The target was an Hpt domain-containing protein from Euryhalocaulis.

Target sequence: MDEDEARRSTEQAIALFRSRFIERCANDAEAVRAWRKGRLSDDQDIISRLHKLAGLAGTFGFPELGREAAGIEDALSDGDEVSDAAWDSFLTRVDDVVSGSEDPVQGNPGE

Starting nanobody, numbered sequentially along its chain: QVQLVESGGGLVRTGGSLRLSCAASGSNTAILMVKWYRQAPGLQREWIATIVNNGSAAYASSVEGRFTGSRENEETVYLYLNNLEPEDTAVYYCEVLIESDFTAYWGQGTQVTVSS

Co-folded model of the target and the binder:
């Protein structure tokens, strides 16, 4: 396998996985919004969703999203309040990622 | 639950070779992607390789040409370490993205020690 074919194959696989990550982000935002409105009551589910999102976001080129998710996860796990501004910033960033308004950051593929 | 085991570390002389293994066990443990990292005492953790389930790989410049990743099967990936140098001494970790739940898991690490 020549080097260009290997690179292209790797990039195609990452792009497929990025699409799955973005789809998960959309589902997580929907769950967070429902939870904040009182339509869902499972706090641990929300913390779990944020944990998983934080662990993956940097890999797929969205490190700022990952940092915001981790910050909210930490606050919820500690029993601290999360401000409306922090929630709004996070949810707006998810919307920008899902719509394509925030592009993935090109960087080290291992970060 | 998914459990990851890194293995294959050990003591080797400069110029030697080792094969590290990253194996997932549990229900529905097919691996989509493996990232290898290493951490030497007193240093930050360093990414060294990414191996995708189609067998393609990317490497950090510090190891390119000396380290080669390969997929053994759906649950196991190897990292071949060749022409080892003392500065390769570190604990090596794998992080895997599992297909069934699309979640990343970490192993506990395997020590590699390269002597002069």
């Amino acid at each position: 396998m020549d080097e260009d074919e290997a690179r292209r194959s790797t990039e195609q696989a990452i792009a497929l996985f990025r699409s799955r990550f973005i789809e998960r982000c959309a589902n997580d935002a929907e769950a967070v919004r429902a939870w904040r409105k009182g339509r869902l009551s499972d706090d641990q589910d929300i913390i779990s969703r944020l944990h998983k999102l934080a662990g993956l976001a940097g890999t797929f080129g969205f490190p700022e999203l990952g940092r915001e998710a981790a910050g909210i996860e930490d606050a919820l796990s500690d029993g601290d309040e999360v401000s409306d501004a922090a929630w709004d910033s996070f949810l707006t960033r998810v919307d920008d990622v899902v719509s394509g308004s925030e592009d993935p950051v090109q960087g080290n593929p291992g970060e | 639950q998914v459990q990851l085991v890194e293995s294959g570390g050990g003591l080797v002389r400069t110029g030697g070779s080792l094969r590290l293994s990253c194996a997932a066990s549990g229900s529905n443990t097919a691996i989509l992607m493996v990232k290898w990292y290493r951490q030497a005492p007193g240093l930050q953790r360093e990414w060294i390789a990414t191996i995708v389930n189609n067998g393609s790989a990317a490497y950090a410049s510090s190891v390119e040409g000396r380290f080669t990743g390969s997929r053994e099967n759906e649950e196991t990936v190897y990292l071949y370490l060749n022409n080892l140098e003392p500065e390769d001494t570190a604990v090596y970790y794998c992080e895997v993205l599992i297909e069934s739940d699309f979640t990343a898991y970490w192993g506990q690490g395997t020590q590699v020690t390269v002597s002069s």

All structures and binding changes described here were predicted by computation, and none was measured.

## Design 1

The mutations p.Val52Ile + p.Ser56Ala altered the binder's CDR2. Val52 had rested against target Phe17, while Ser56 had hydrogen-bonded to target Thr10 and the Ala6 backbone. With this pair adopted, the target was predicted to be held more weakly, so the starting sequence remained the working design. No reliable binding pose emerged. Removing the hydroxyl or enlarging residue 52 could have been responsible.

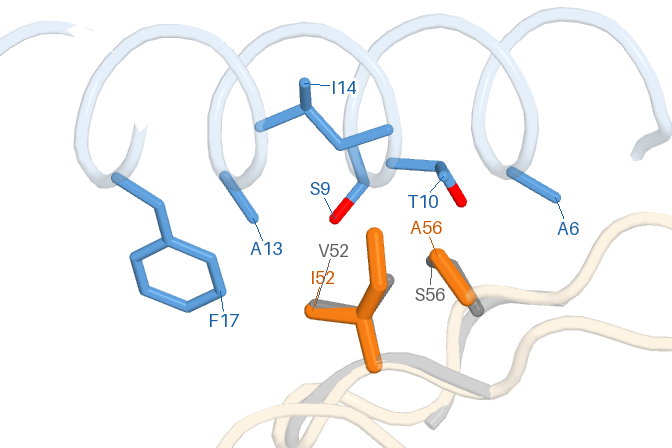
The p.Val52Ile + p.Ser56Ala variant laid onto the earlier pose, with old side chains gray, new ones orange and target residues, including Ala6, Thr10 and Phe17, blue. In every panel, a dashed line is a polar contact in that particular model; the discussion ignores those that don't recur across predictions.

## Design 2

In p.Thr50Val + p.Phe102Asp, CDR2 Thr50 had only grazed target Pro109 and Gly110. CDR3 Phe102 had nestled among target Phe17, Arg20, Phe21, Arg24, Leu56 and Phe60. When both were replaced, modelled binding weakened, and the pair was dropped. The pose was uncertain, but a small, charged aspartate seemed a poor substitute for a ring in such hydrophobic surroundings.

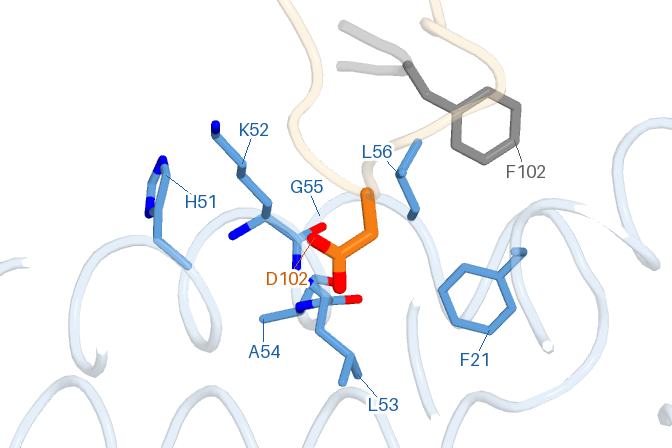
The p.Phe102Asp mutation laid onto the earlier pose, beside target Phe21, Lys52 and Leu56.

## Design 3

The pair p.Ser56Thr + p.Asp101Trp changed the serine bonded to target Ala6 and Thr10, and a CDR3 aspartate whose backbone bonded to target Arg24. The predicted affinity trailed that of the working design, and neither mutation was kept. There was no dependable pose. Trading a negative charge for a bulky ring near a target arginine may have hurt, although neither mutation was tested alone.

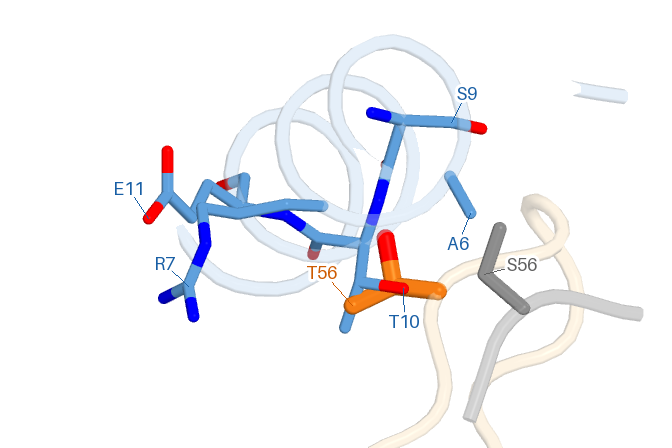
The p.Ser56Thr mutation laid onto the earlier pose, near target Ala6, Ser9 and Thr10.

## Design 4

The mutation p.Ala57Gly removed a methyl group from a CDR2 residue that had just brushed target Thr10. Once it was introduced, the computed grip on the target loosened, and the working design stood. The complex could not be modelled with confidence, and so marginal a contact did not explain the loss.

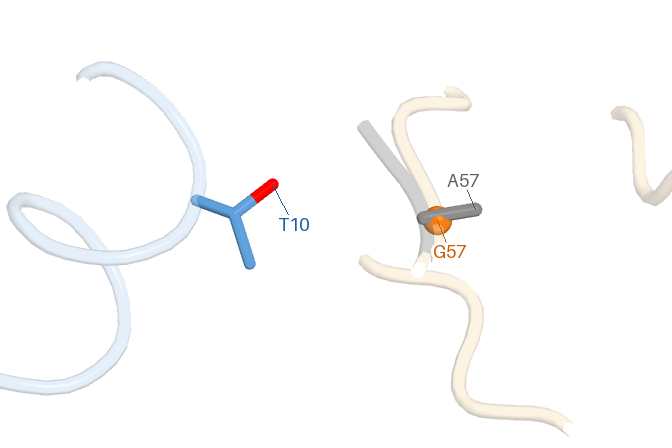
The p.Ala57Gly mutation laid onto the earlier pose, next to target Thr10.

## Design 5

With p.Lys35His, the binder exchanged a CDR1 lysine that had hydrogen-bonded to target Thr59 and lain against Gly110. When it was applied, the interaction was expected to weaken, so lysine stayed. No trustworthy pose was found. In this particular background, the shorter histidine may have struggled to reproduce lysine's contacts.

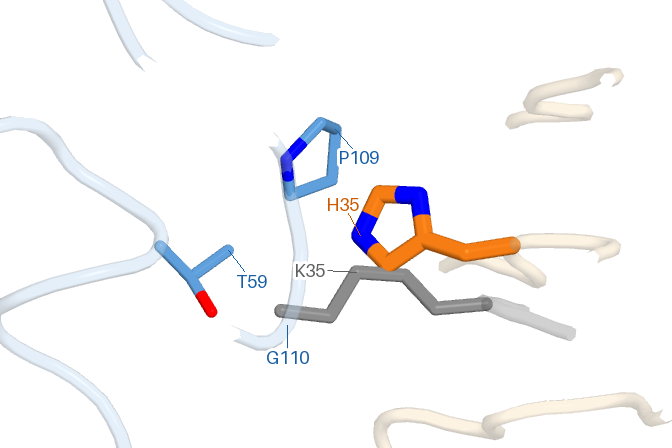
The p.Lys35His mutation with target Thr59, Pro109 and Gly110.

## Design 6

The pair p.Ser56Thr + p.Ala104Phe changed the serine bonded to target Ala6 and Thr10, and a CDR3 alanine that had scarcely reached target Leu56. The predicted affinity far exceeded that of the starting sequence, and this became the working design.

Thr56 gave up the serine's hydrogen bonds and leaned on target Ser9, while Phe104 covered target Leu56 and Thr59. Binder Met33 gained contacts with target Ile14 and Phe17, and binder Ala58 with target Arg7. The ring plausibly buried nonpolar surface that alanine had left uncovered, but the gain belonged to the pair.

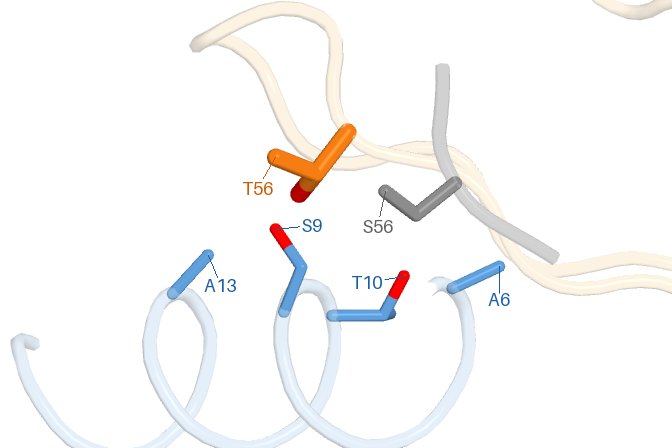
The p.Ser56Thr mutation with target Ala6, Ser9, Thr10 and Ala13.

## Design 7

Both p.Glu99Asp + p.Phe102Tyr lay in CDR3. The Glu99 backbone had bonded to target Arg20, and Phe102 had filled the pocket around target Phe17, Phe21 and Phe60. With these in place, the target was predicted to be held far more weakly, and both were discarded. No convincing pose remained. Burying a hydroxyl without a partner is costly, which might explain the loss, though the shorter acid could also have contributed.

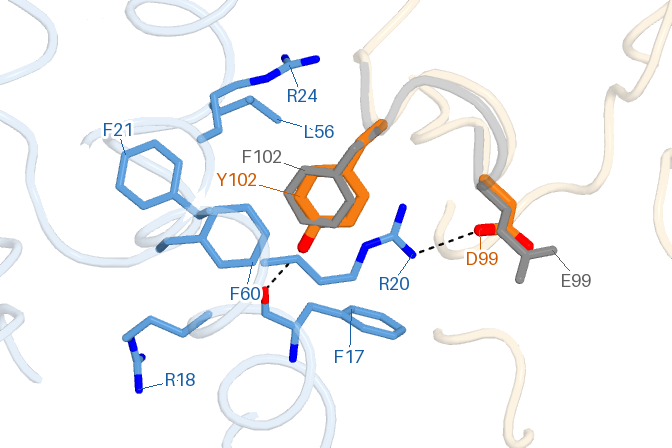
The p.Glu99Asp + p.Phe102Tyr mutations with target Phe17, Arg20, Phe21 and Phe60.

## Design 8

The mutation p.Asn53Phe put an aromatic ring at a CDR2 position that had only skimmed target Phe17. When it was applied, modelled binding weakened sharply, and asparagine was retained. No pose was reliable enough to show why. Neighbouring rings can pack favorably, but this one may have lacked room or disturbed the loop.

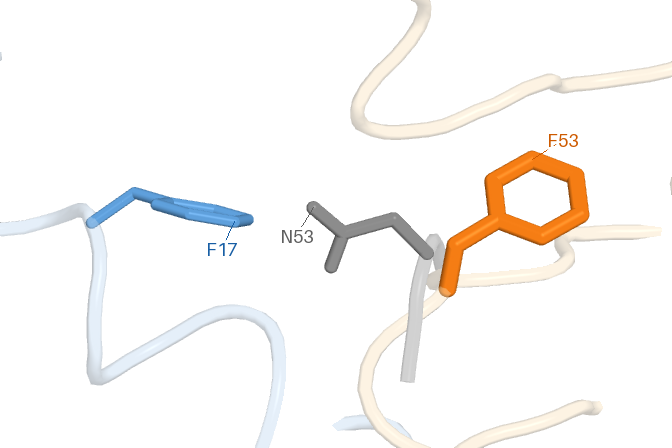
The p.Asn53Phe mutation laid onto the earlier pose, beside target Phe17.

## Design 9

In p.Phe104Leu, an aliphatic side chain replaced the ring covering target Leu56 and Thr59. The computed affinity fell below that of the working design, which kept Phe104. Leucine still touched target Leu56 but no longer Thr59, and binder Met33 lost target Thr59 and Phe60. Hydrophobicity alone was apparently insufficient, and the ring's reach and shape probably mattered too.

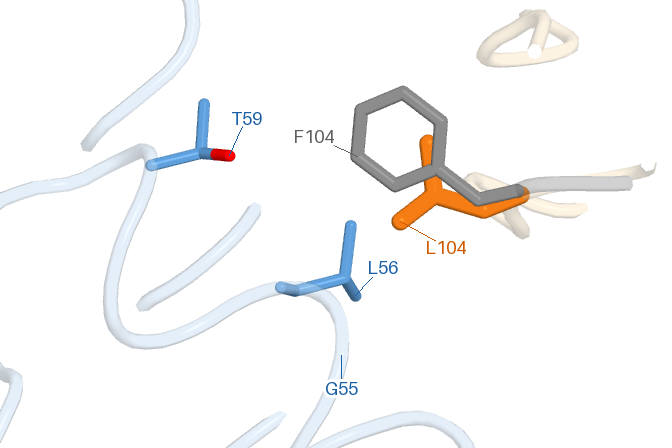
The p.Phe104Leu mutation with target Gly55, Leu56 and Thr59.

## Design 10

The pair p.Ala58Ser + p.Phe102Ser introduced small polar side chains. CDR2 Ala58 had contacted target Arg7, Thr10 and Pro109, while Phe102 had occupied the aromatic pocket. With both adopted, the predicted hold on the target was much weaker, and the pair was set aside. The pose was unresolved. Serine would leave the pocket largely empty, a likely cause, although the effect of Ser58 could not be separated.

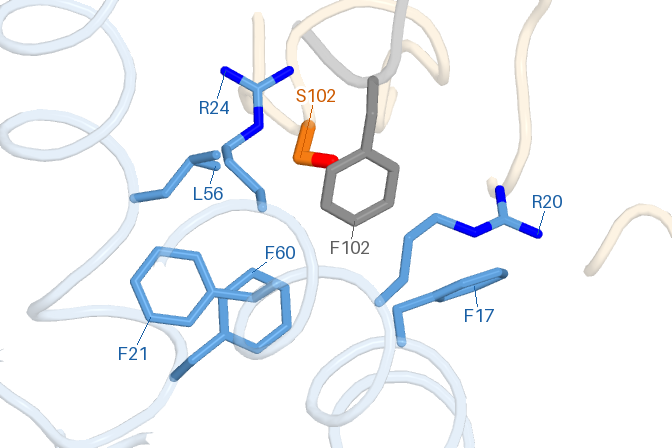
The p.Phe102Ser mutation with target Phe17, Phe21, Leu56 and Phe60.

## Design 11

The pair p.Ala57Gly + p.Thr103Ala trimmed both residues. By now the Ala57 backbone hydrogen-bonded to target Thr10, and CDR3 Thr103 lay against target Lys52. When these were applied, binding was expected to strengthen, and both entered the working design.

Each new residue preserved its predecessor's contact. Binder Asp101 gained a salt bridge to target Lys52, while binder Met33 lost target Phe60. A smaller residue 103 may have let the opposite charges approach. Glycine alone had scored lower in Design 4, so either its partner or the changed background seemed to matter.

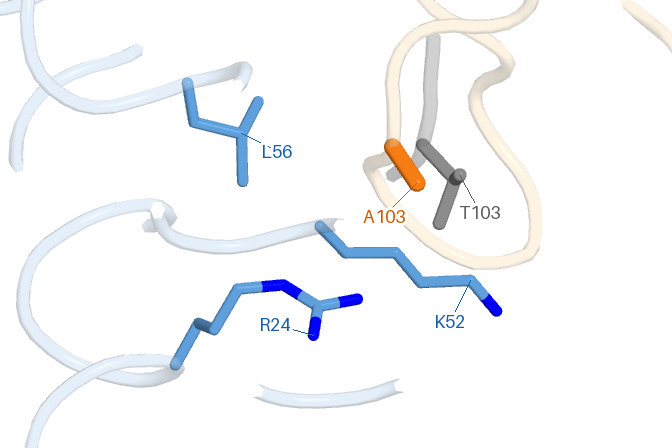
The p.Thr103Ala mutation with target Arg24, Lys52 and Leu56.

## Design 12

The mutations p.Gly57Trp + p.Phe104Gln replaced the glycine bonded to target Thr10 and the ring over target Leu56 and Thr59. The modelled affinity lagged far behind that of the working design, and neither was carried forward. No credible pose was obtained. Tryptophan could have crowded the target helix, and polar glutamine probably made a poor cover for leucine.

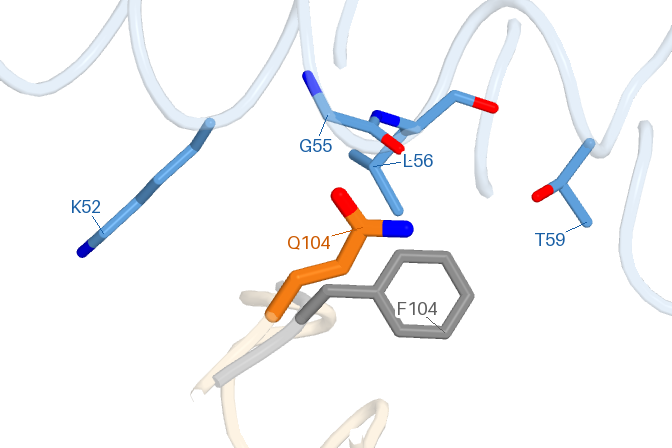
The p.Phe104Gln mutation laid onto the earlier pose, near target Lys52, Leu56 and Thr59.

## Design 13

In p.Thr50Ile + p.Phe102Asp, Thr50 had touched target Pro109 and bonded to its backbone, while Phe102 had filled the aromatic pocket. With these substituted, the target was predicted to be held far less tightly, so the working design was unchanged.

Ile50 contacted target Ile14 and Pro109 but lacked the hydrogen bond. Asp102 formed salt bridges with target Arg20 and Arg24 and abandoned the hydrophobic contacts. Exposed charge pairs compete with water, so they probably could not repay the loss of a buried ring, though Ile50 may have shared the blame.

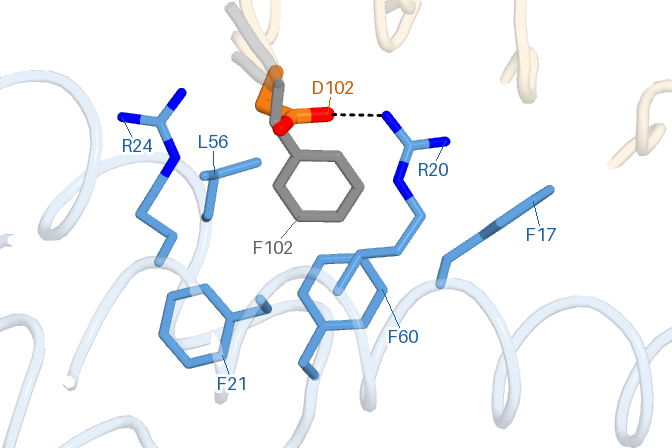
The p.Phe102Asp mutation with target Phe17, Arg20, Phe21 and Arg24.

## Design 14

The mutation p.Lys35His was tried again. Lys35 now lay against target Thr59 and hydrogen-bonded to both it and the Glu111 backbone. When histidine was introduced, computed binding strengthened, and it joined the working design.

His35 kept the Thr59 bond and pressed against target Pro109 and Gly110. Binder framework residues Tyr37 and Trp47 gained contacts with target Gly110 and Asn108 respectively, although binder Thr50 lost its bond to target Pro109. The compact polar ring seemed to seat the target's tail better. The contrast with Design 5 suggested that this benefit depended on the intervening mutations.

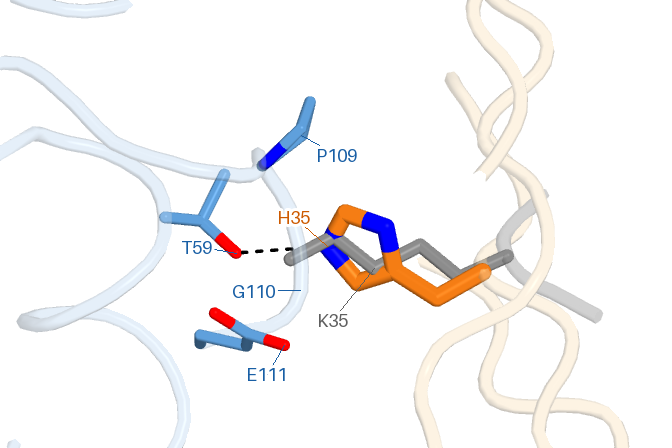
The p.Lys35His mutation with target Thr59, Pro109, Gly110 and Glu111.

## Design 15

The pair p.His35Asn + p.Thr56Leu replaced the histidine bridging target Thr59 and the tail, and the threonine resting on target Ser9. The predicted affinity fell well short of the working design's, and both were rejected. Asn35 only grazed target Thr59 and Pro109, Leu56 found no stable partner, and binder Gly57 lost its bond to target Thr10. Asparagine was probably too small to fill histidine's space, while leucine may have unsettled CDR2.

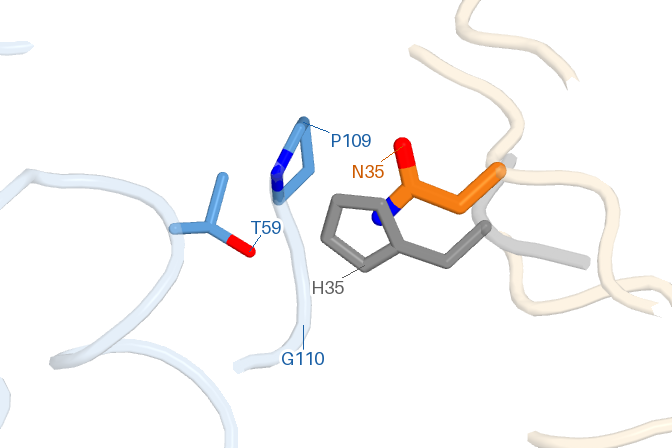
The p.His35Asn mutation with target Thr59, Pro109 and Gly110.

## Design 16

The pair p.Leu32Tyr + p.Phe104Trp enlarged the CDR1 leucine touching target Phe17 and the ring over target Leu56 and Thr59. With both adopted, the expected hold on the target was far weaker, and neither was kept. The model reached no confident arrangement. Either larger ring might have overfilled an already close fit.

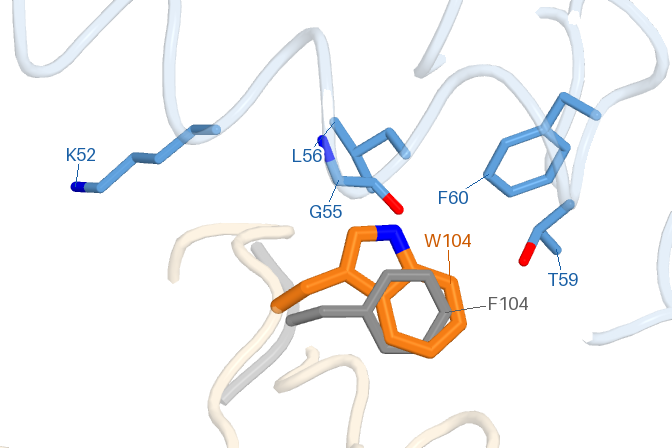
The p.Phe104Trp mutation laid onto the earlier pose, near target Leu56, Thr59 and Phe60.

## Design 17

In p.His35Phe + p.Thr56Lys, His35 had bonded to target Thr59 and touched Pro109 and Gly110, while Thr56 had met target Ser9. When both were changed, predicted binding weakened greatly, and the working design stood.

The binder shifted position. Phe35 contacted target Ile14, Thr59 and Pro109, Lys56 made no lasting contact, and binder Trp47 lost target Asn108 and Gly110. Phenylalanine cannot supply histidine's hydrogen bond, which may have helped position the binder, but the lysine could also have contributed.

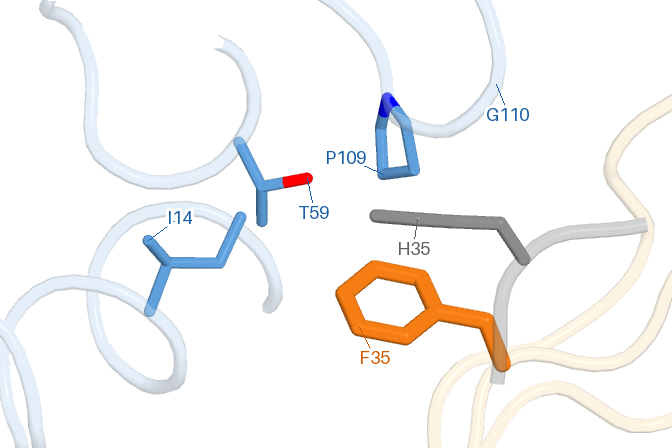
The p.His35Phe mutation with target Ile14, Thr59, Pro109 and Gly110.

## Design 18

The mutation p.Phe104Tyr added a hydroxyl to the ring over target Leu56 and Thr59. The modelled affinity trailed far behind that of the working design, so phenylalanine stayed. Tyr104 kept those contacts, reached target Gly55 and hydrogen-bonded to target Thr59. However, binder His35 and Met33 both lost their interactions with that threonine, and binder Trp47 lost target Asn108. The new bond apparently displaced a more useful arrangement.

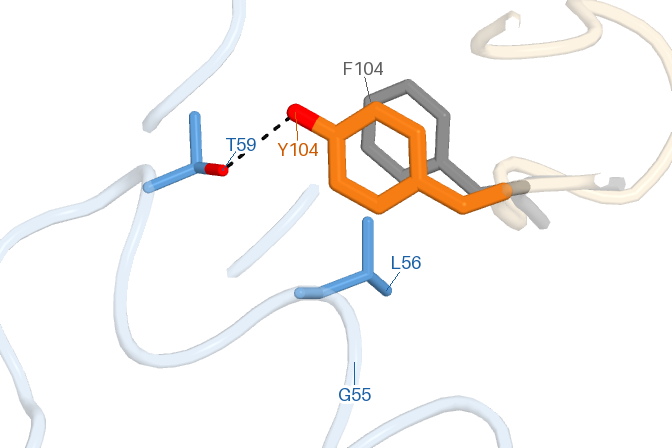
The p.Phe104Tyr mutation with target Gly55, Leu56 and Thr59.

## Design 19

The mutation p.Glu99Arg reversed the charge of the residue whose backbone bonded to target Arg20. With it in place, the target was predicted to be held much more weakly, and glutamate was retained. The backbone bond survived, but the salt bridge between binder Asp101 and target Lys52 disappeared. Arginine was probably unwelcome near target Arg20, Arg24 and Lys52, and may have drawn Asp101 away.

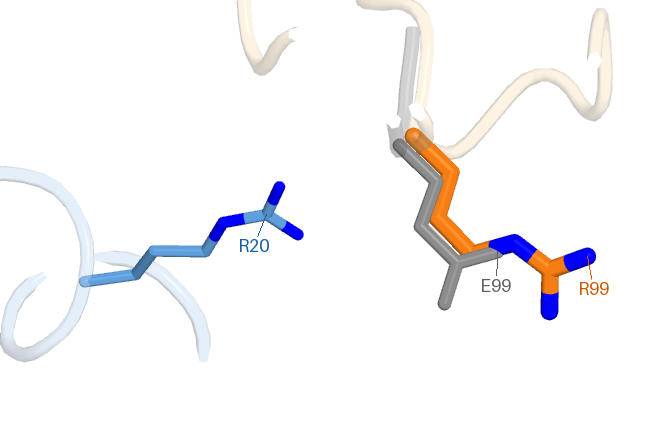
The p.Glu99Arg mutation beside target Arg20.

## What the predictions favored

Design 14 was the best overall, with a confidently modelled interface and far stronger predicted binding than the starting nanobody. It carried p.Lys35His + p.Ser56Thr + p.Ala57Gly + p.Thr103Ala + p.Ala104Phe.

Final sequence: QVQLVESGGGLVRTGGSLRLSCAASGSNTAILMVHWYRQAPGLQREWIATIVNNGTGAYASSVEGRFTGSRENEETVYLYLNNLEPEDTAVYYCEVLIESDFAFYWGQGTQVTVSS

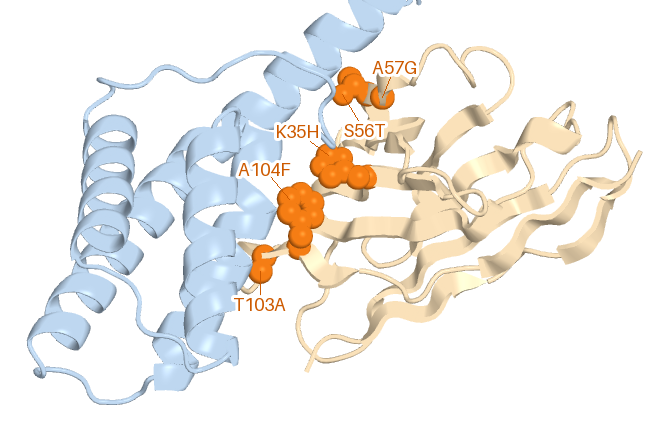
The final complex, with the target pale blue, the binder pale orange and side chains differing from the start as orange spheres.

The predictions favored phenylalanine at binder positions 102 and 104. Phe102 filled the pocket formed by target Phe17, Arg20, Phe21, Leu56 and Phe60, and every design replacing it fared worse, though each also carried another mutation. Phe104 covered target Leu56 and Thr59, where leucine and tyrosine were each less favorable. Binder Leu32 and Met33 extended this hydrophobic contact onto target Phe17.

With the other mutations present, position 35 favored histidine, a compact ring able to bond to target Thr59 while joining binder Tyr37 and Trp47 against the target's tail. Small residues at binder positions 56 to 58 suited the helix bearing target Ser9 and Thr10. Near the target's basic patch, the preferred arrangement was acidic Glu99 and Asp101 with a small Ala103.

The predictions argued against a positive charge at binder position 99, extra bulk at 53, and trading either phenylalanine's fit for new polar bonds.